Interviewer: The target is a DUF192 domain-containing protein from Aeromicrobium: MTRLIVDGRDVAPVEIADTARSRRRGLLGRDGIDGALWLRPCRHVHGLRMRFDLDIAHVTRSGHVIAVDVLRRNRLGSFQRGTASIIEAERGAFEQWGLVAGSHVAAEPAS

The starting nanobody, numbered sequentially along its chain: EVQLVESGGGQVETGGSLRLSCQASGSISDIVLMAWFRQRPGKEREFVATILVDDGFTTYGSSVKGRFTISRDNAKSTVYLQMNSLKPEDTAVYYCYAFTDMSQSWGQGTQVTVSS

The predicted pose of the binder on its target:
């Protein structure tokens, strides 16, 4: 299982959405997620038809978090210049992981 | 790349109706959703309505729900905003918007003016 690393800390499992189909699907049809979904490449997300609210992080190509926001169900996501990928999780998860603007994030295989 | 061209704006009396159109061209197969936003005088651009391309699911801003209807034709290249029961506070520049997971596109905007 791939792991989400925040500032060098292994905080959660992470699923990678790196195909057009997986990015378009996102978390649609789910009632939640254990850990995060990392959409790459991705610059925009929406919450239409989502069953739960999300934390979203805008991530640069180098893994730098430039912004975090809450995406409520049936709303469009925020826009941020410099976004190369987006991490989504259940609302409140980023606080538990210490994932904030200025964090560095990575995806690493479990050891 | 998606290009958007709005039409249908104009002046109308309170209680009247207008239908806005937005024709998309270019990489239209990449569009996930289309939407309308508006910018009222002295205000920031605000959400009006959106429609998902895949299944036609719609959402509306609270100030227009029940009065405005967003729709899309079967050719999937044109979206409409039917605006009924117009009020002076609906006076704004209306912008068409298209969203993909990699980009967004805005139209140039069309002025709607609702006189009392």
């Amino acid at each position: 299982m791939t792991r989400l690393i925040v500032d060098g800390r292994d905080v959660a499992p992470v699923e990678i959405a790196d195909t057009a189909r997986s990015r378009r699907r996102g978390l649609l049809g789910r009632d939640g997620i254990d850990g995060a979904l990392w959409l790459r490449p991705c610059r925009h997300v929406h919450g239409l038809r989502m069953r739960f609210d999300l934390d979203i992080a805008h991530v640069t190509r180098s893994g730098h978090v430039i912004a975090v926001d809450v995406l409520r169900r049936n709303r469009l996501g925020s826009f941020q210049r410099g976004t190369a990928s987006i991490i989504e999780a259940e609302r409140g998860a980023f606080e538990q992981w210490g994932l904030v603007a200025g964090s560095h994030v990575a995806a690493e295989p479990a050891s | 790349e998606v290009q958007l061209v709005e039409s249908g704006g104009g002046q109308v009396e309170t209680g009247g109706s207008l239908r806005l159109s937005c024709q998309a061209s270019g990489s239209i197969s990449d569009i996930v959703l289309m939407a309308w936003f508006r910018q009222r005088p002295g205000k920031e651009r605000e959400f009006v309505a959106t429609i998902l391309v895949d299944d036609g699911f719609t959402t509306y801003g609270s100030s227009v729900k029940g009065r405005f209807t967003i729709s899309r034709d079967n050719a999937k290249s044109t979206v409409y905003l039917q605006m009924n029961s117009l009020k002076p506070e609906d006076t704004a520049v209306y912008y068409c918007y298209a969203f993909t997971d990699m980009s967004q596109s805005w139209g140039q905007g069309t002025q709607v003016t609702v006189s009392s």

Designer: Every structure and outcome here is computed, and none has been confirmed by experiment.

Interviewer: What does T50D, in the binder's CDR2, do to binding?

Designer: Predicted binding becomes far weaker. Thr50 rests against the target's Leu48, and with aspartate the binder finds no reliable placement. Burying a charge beside that leucine is probably costly. The starting design remains the incumbent, our best so far.

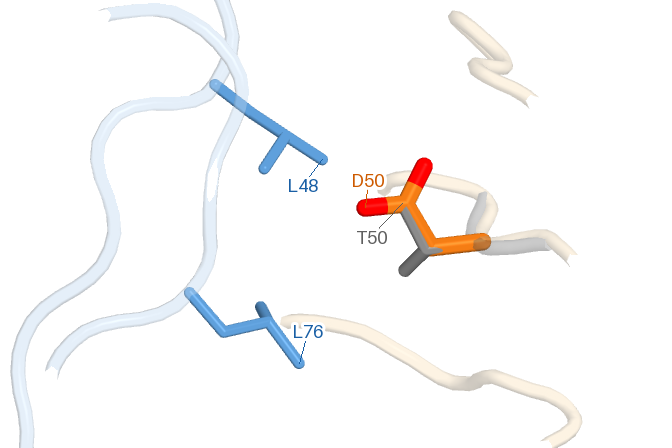
T50D overlaid on the incumbent's pose near Leu48 and Leu76, with the old side chain gray, the new one orange and target residues blue. Throughout, dashed lines are the polar contacts of just the one model drawn; the description keeps to bonds found in a majority of the models.

Interviewer: Good or bad for binding: F57T, also in CDR2?

Designer: Very bad, by prediction. Phe57 spans the target's Leu48, Arg49 and Asn74. Threonine is probably too small to cover that surface, and no convincing complex emerges.

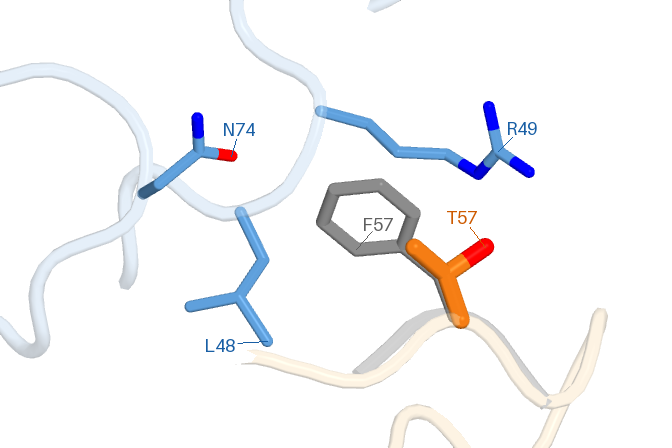
F57T overlaid on the incumbent's pose, with target Leu48, Arg49 and Asn74.

Interviewer: Does F99D in CDR3 hurt or help?

Designer: Neither: predicted binding is about the same, so the incumbent stays. Phe99 lies along the target's His44, Val45 and His46. Aspartate touches only His44 but hydrogen-bonds to it, which may offset the lost packing.

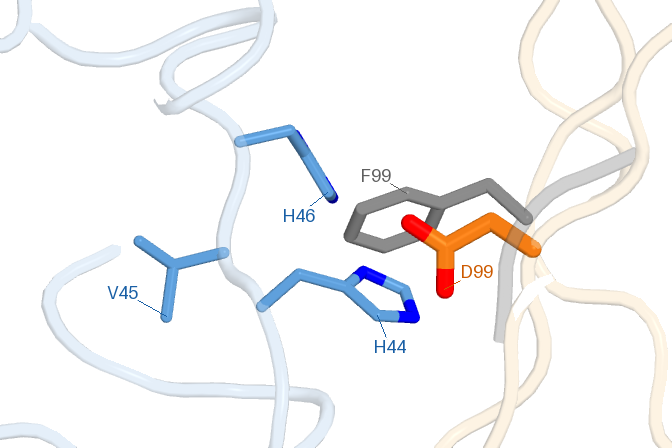
F99D beside target His44, Val45 and His46.

Interviewer: Will a design with T50M and F57E bind worse?

Designer: Yes, far worse in the prediction, with no dependable pose. Both original residues touch the target's Leu48. Methionine may crowd it, while glutamate removes an aromatic face and adds charge, but their effects can't be separated.

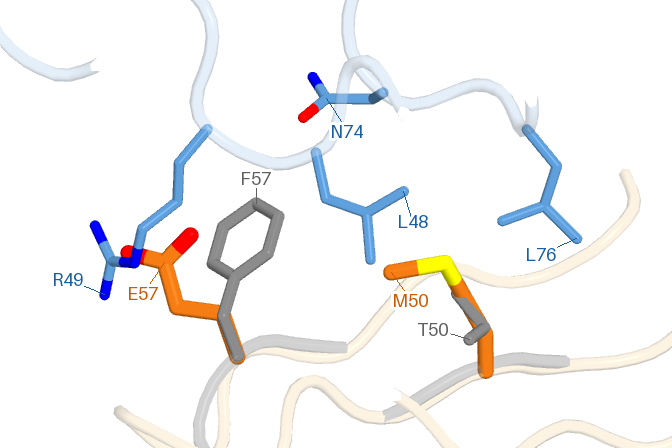
T50M and F57E overlaid on the incumbent's pose, with target Leu48, Arg49, Asn74 and Leu76.

Interviewer: Should we consider L52Y, in CDR2, a downgrade from the incumbent?

Designer: Yes, a large predicted downgrade. Leu52 nestles against the target's Leu48 and Arg49. With tyrosine the placement becomes uncertain, perhaps because its longer, rigid ring doesn't fit there.

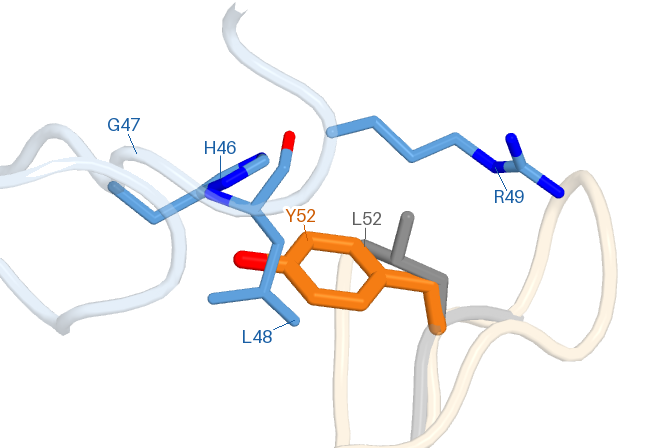
L52Y overlaid on the incumbent's pose, with target His46, Gly47, Leu48 and Arg49.

Interviewer: What consequence does D101L have in CDR3?

Designer: Predicted binding becomes stronger, making this the new incumbent. Asp101 forms a salt bridge with the target's Arg23. Leucine instead packs against Arg23 and Cys42, keeping the backbone hydrogen bonds to Arg43 and His44. Arginine has a hydrocarbon stem, and covering it may be worth more than pairing charges that water also stabilizes.

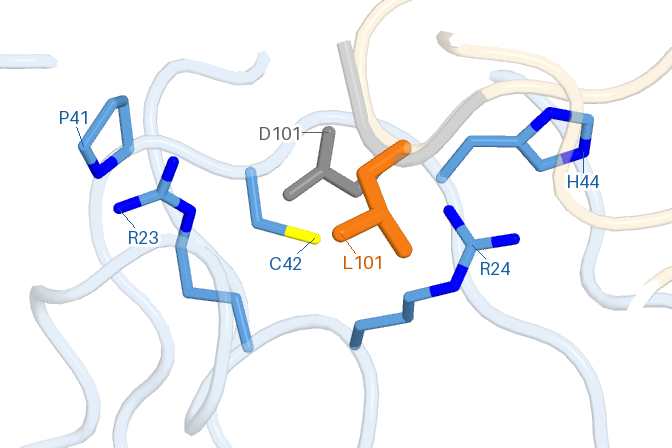
D101L among target Arg23, Arg24, Pro41, Cys42 and His44.

Interviewer: Is L33F, in CDR1, good or bad?

Designer: Bad for predicted binding, so we keep leucine. Both side chains touch the target's His46, Leu48 and Leu76. However, the binder's Phe57 loses Leu48 and Asn74, and its Thr59 also loses Asn74. The extra bulk may push CDR2 away.

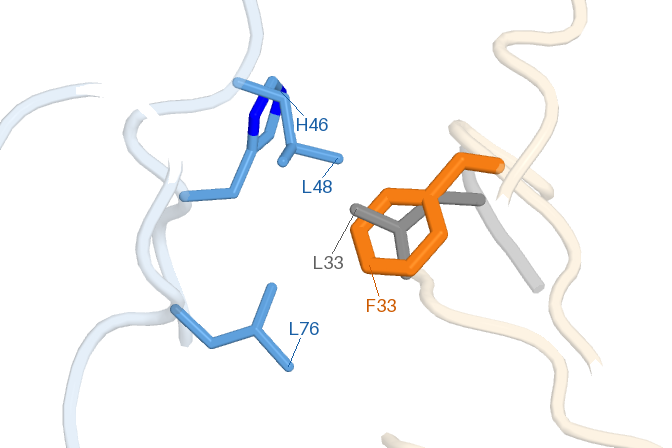
L33F against target His46, Leu48 and Leu76.

Interviewer: Does F57M help or hurt?

Designer: It is predicted to hurt greatly, leaving no trustworthy pose. Methionine is hydrophobic and fairly large, yet fares poorly, as threonine does. The target's Leu48, Arg49 and Asn74 seem to favor a broad, flat ring.

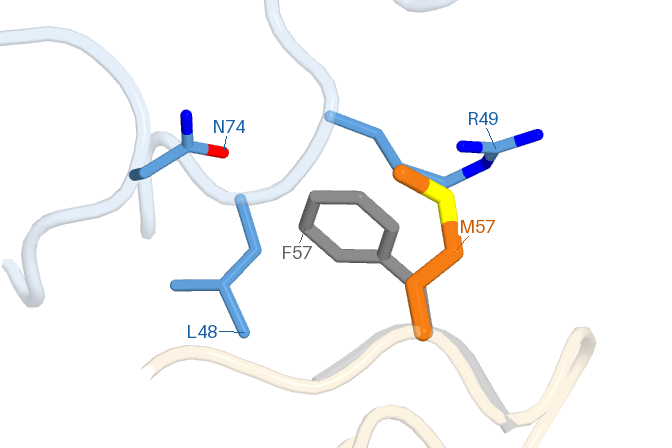
F57M overlaid on the incumbent's pose, with target Leu48, Arg49 and Asn74.

Interviewer: Is the L52N design going to bind worse?

Designer: Yes, it is expected to bind much worse, and its position on the target is unresolved. Asparagine is close to leucine in size, so its polar amide may be what suits the target's Leu48 and Arg49 poorly.

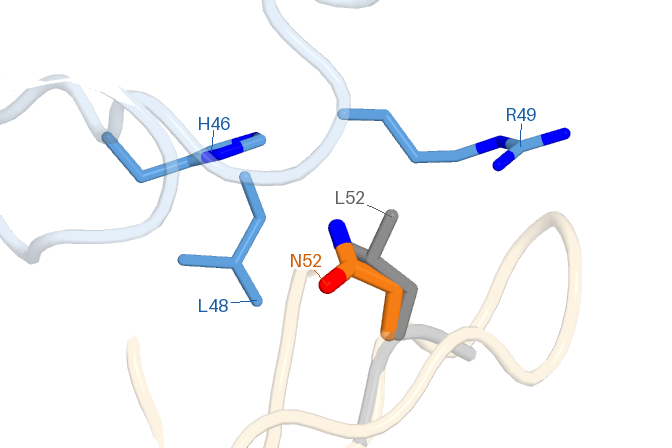
L52N overlaid on the incumbent's pose, with target His46, Leu48 and Arg49.

Interviewer: Would L52S count as a downgrade?

Designer: Yes, a steep computed downgrade, again without a settled complex. Serine is small and polar, and presumably cannot replace leucine's packing on the target's Leu48 and Arg49. Together with tyrosine and asparagine, it suggests that both shape and hydrophobicity matter here.

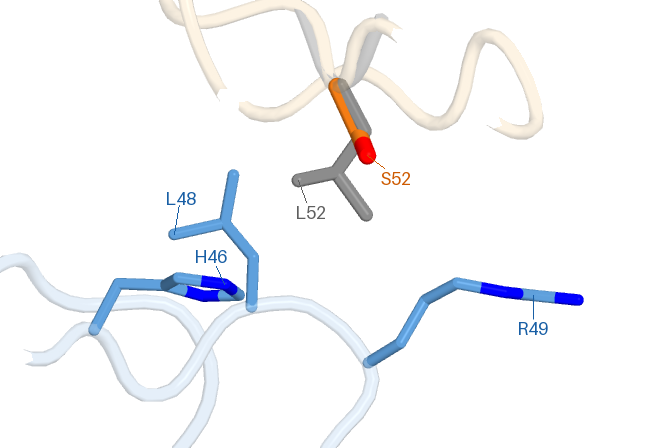
L52S overlaid on the incumbent's pose, with target His46, Leu48 and Arg49.

Interviewer: What happens to binding with M102D and Q104L together in CDR3?

Designer: It is predicted to strengthen, and both edits join the incumbent. Position 102 trades packing on the target's Pro41, Cys42 and Arg43 for a salt bridge to Arg23. Gln104 touches only His44 in the previous incumbent, whereas leucine also reaches Arg43 and Phe79. Elsewhere, some contacts lapse, while the binder's Phe37 gains Phe79 and its Phe47 and Thr50 gain Leu76. Either edit could be responsible.

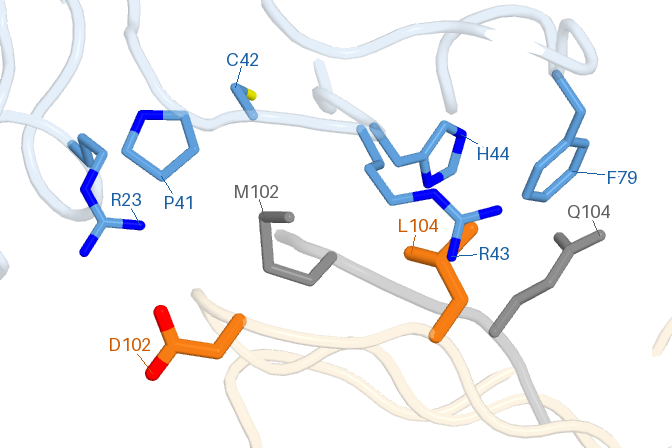
M102D and Q104L with target Arg23, Pro41, Cys42, Arg43, His44 and Phe79.

Interviewer: Good or bad: D30S with L33S, in CDR1?

Designer: Very bad, the prediction says. Position 30 only grazes the target's Arg24 either way. Leu33 packs against His46 and Leu76, while serine merely brushes Leu48 and Leu76. That lost packing is the likelier cause, though the edits aren't isolated.

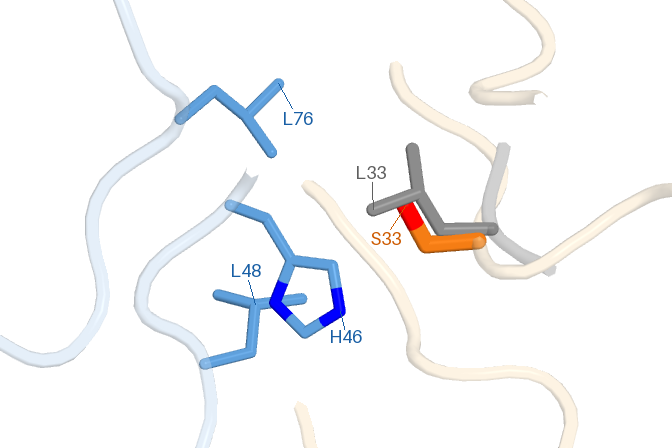
L33S near target His46, Leu48 and Leu76.

Interviewer: Do G56D in CDR2 and L101E in CDR3 hurt or help?

Designer: They hurt predicted binding severely. Position 56 has no lasting target contact before or after. Leu101 now lies against the target's Ala20, Arg23 and Arg24, with a backbone hydrogen bond to Arg23. Glutamate gains a salt bridge to Arg24 but loses Arg23. That fits a preference for nonpolar packing, although replacing a flexible glycine could also strain CDR2.

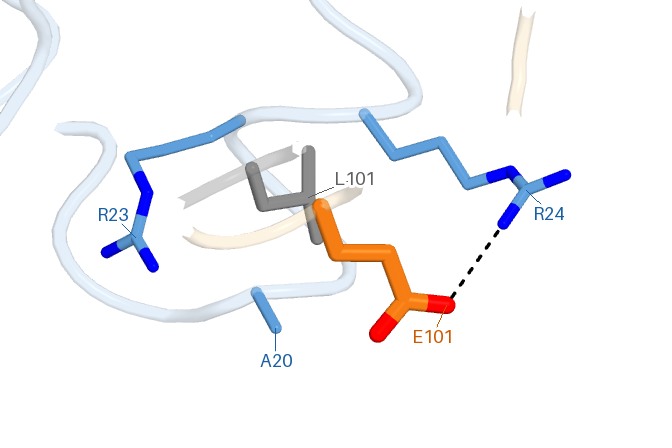
L101E beside target Ala20, Arg23 and Arg24.

Interviewer: Will L33F combined with T50G bind worse?

Designer: Yes, far worse as modelled, with no credible pose. Leu33 touches the target's His46 and Leu76, and Thr50 touches Leu48 and Leu76. Removing the side chain at 50 apparently doesn't compensate for the bulk at 33, and may sacrifice useful packing.

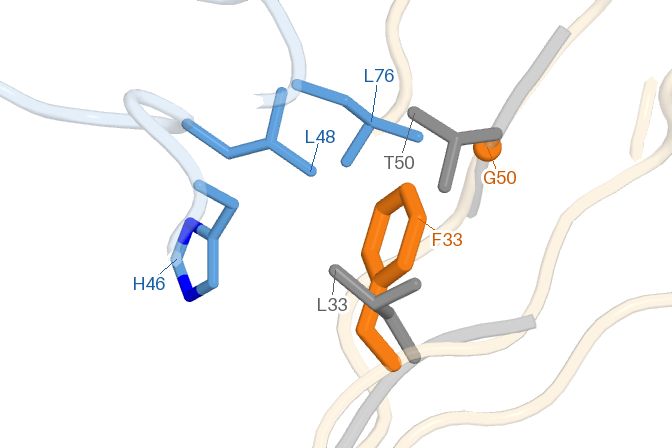
L33F and T50G with target His46, Leu48 and Leu76.

Interviewer: Is Y97V, in CDR3, a step down from the incumbent?

Designer: Yes, a big predicted step down. Tyr97 hydrogen-bonds to the target's His44 and packs against it and Phe79. Valine, short and lacking a hydroxyl, keeps no consistent contact. The binder's Phe99 picks up Leu76 and Phe79, but that apparently doesn't make up the loss.

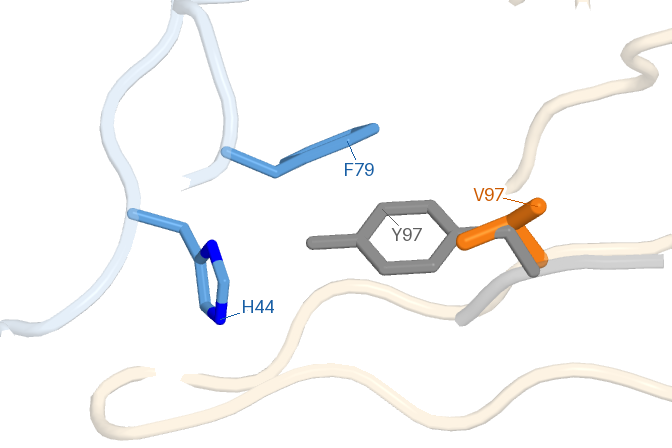
Y97V near target His44 and Phe79.

Interviewer: How does L104T affect binding?

Designer: Computed binding becomes much weaker. Leu104 reaches the target's Arg43, His44 and Phe79, while threonine retains only His44. The binder's Leu101 also loses Ala20 and its hydrogen bond to Arg23. A larger nonpolar side chain may help seat this whole loop.

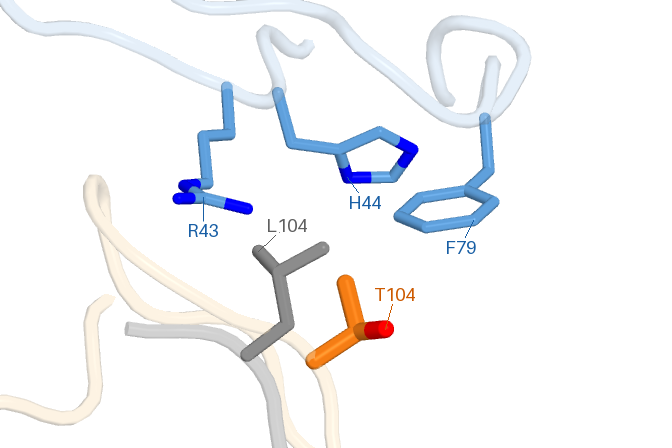
L104T with target Arg43, His44 and Phe79.

Interviewer: Good or bad for binding: L33V?

Designer: Good, by prediction, and it becomes the incumbent. Valine keeps the target's His46 but gives up Leu76. The binder's Phe99 gains Val45 and His46, while its Leu104 loses Phe79. A compact hydrophobic residue may let neighbors settle better, but Phe99 gains those contacts with L104T too, so contacts don't fully explain this result.

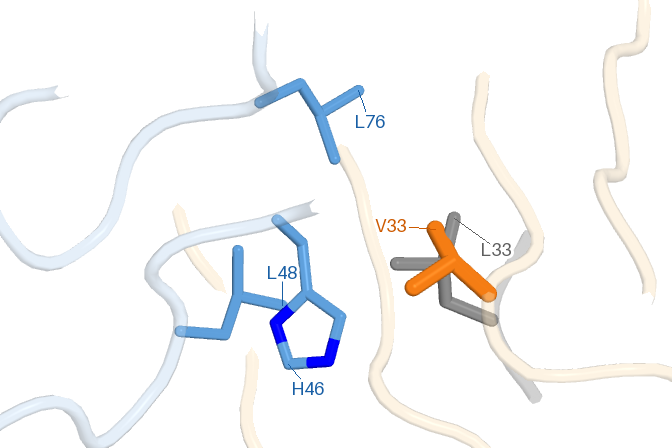
L33V near target His46, Leu48 and Leu76.

Interviewer: Which design is best overall?

Designer: The one carrying L33V, D101L, M102D and Q104L. It has a confidently modelled interface and is predicted to bind far better than the start.

Its sequence is: EVQLVESGGGQVETGGSLRLSCQASGSISDIVVMAWFRQRPGKEREFVATILVDDGFTTYGSSVKGRFTISRDNAKSTVYLQMNSLKPEDTAVYYCYAFTLDSLSWGQGTQVTVSS

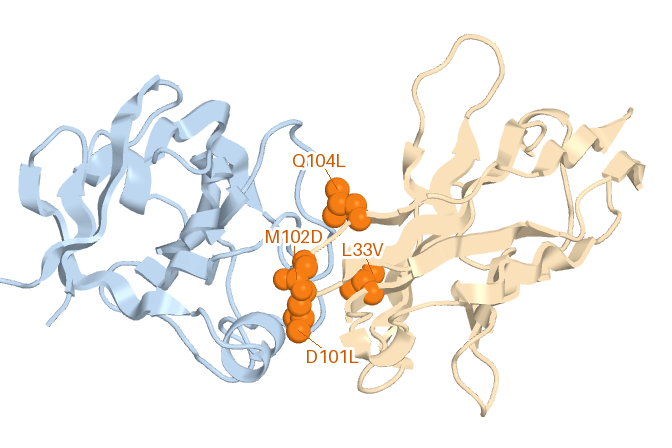
The final complex, with the target pale blue, the binder pale orange and side chains that differ from the start as orange spheres.

Interviewer: What does this target want from a binder?

Designer: The predictions favor well-fitted nonpolar packing on its loops. Around the target's Leu48, keep the binder's Thr50, Leu52 and aromatic Phe57. Against the target's His46, binder position 33 does best with valine, which is small but still hydrophobic.

In CDR3, they favor Tyr97 for its ring and hydrogen bond at the target's His44, with Leu104 alongside and Leu101 against the helix bearing Arg23 and Arg24. Binder position 99 accepts phenylalanine or aspartate in the starting design. The case for Asp102 is uncertain, since it arrives with Leu104 and its salt bridge is absent from the final complex.

The binder's Asp54 and Asp55 pair with the target's Arg24 and Arg49, and its framework Phe37, Phe47 and Trp106 cover Leu76 and Phe79, though no edit probes these. The predictions argue against charge at binder position 50, polar residues at 52, bulky rings at 33 or 52, removing the ring at 57 or 97, and shrinking 104. Nor does a nearby arginine always call for an acid: at 101, they favor leucine.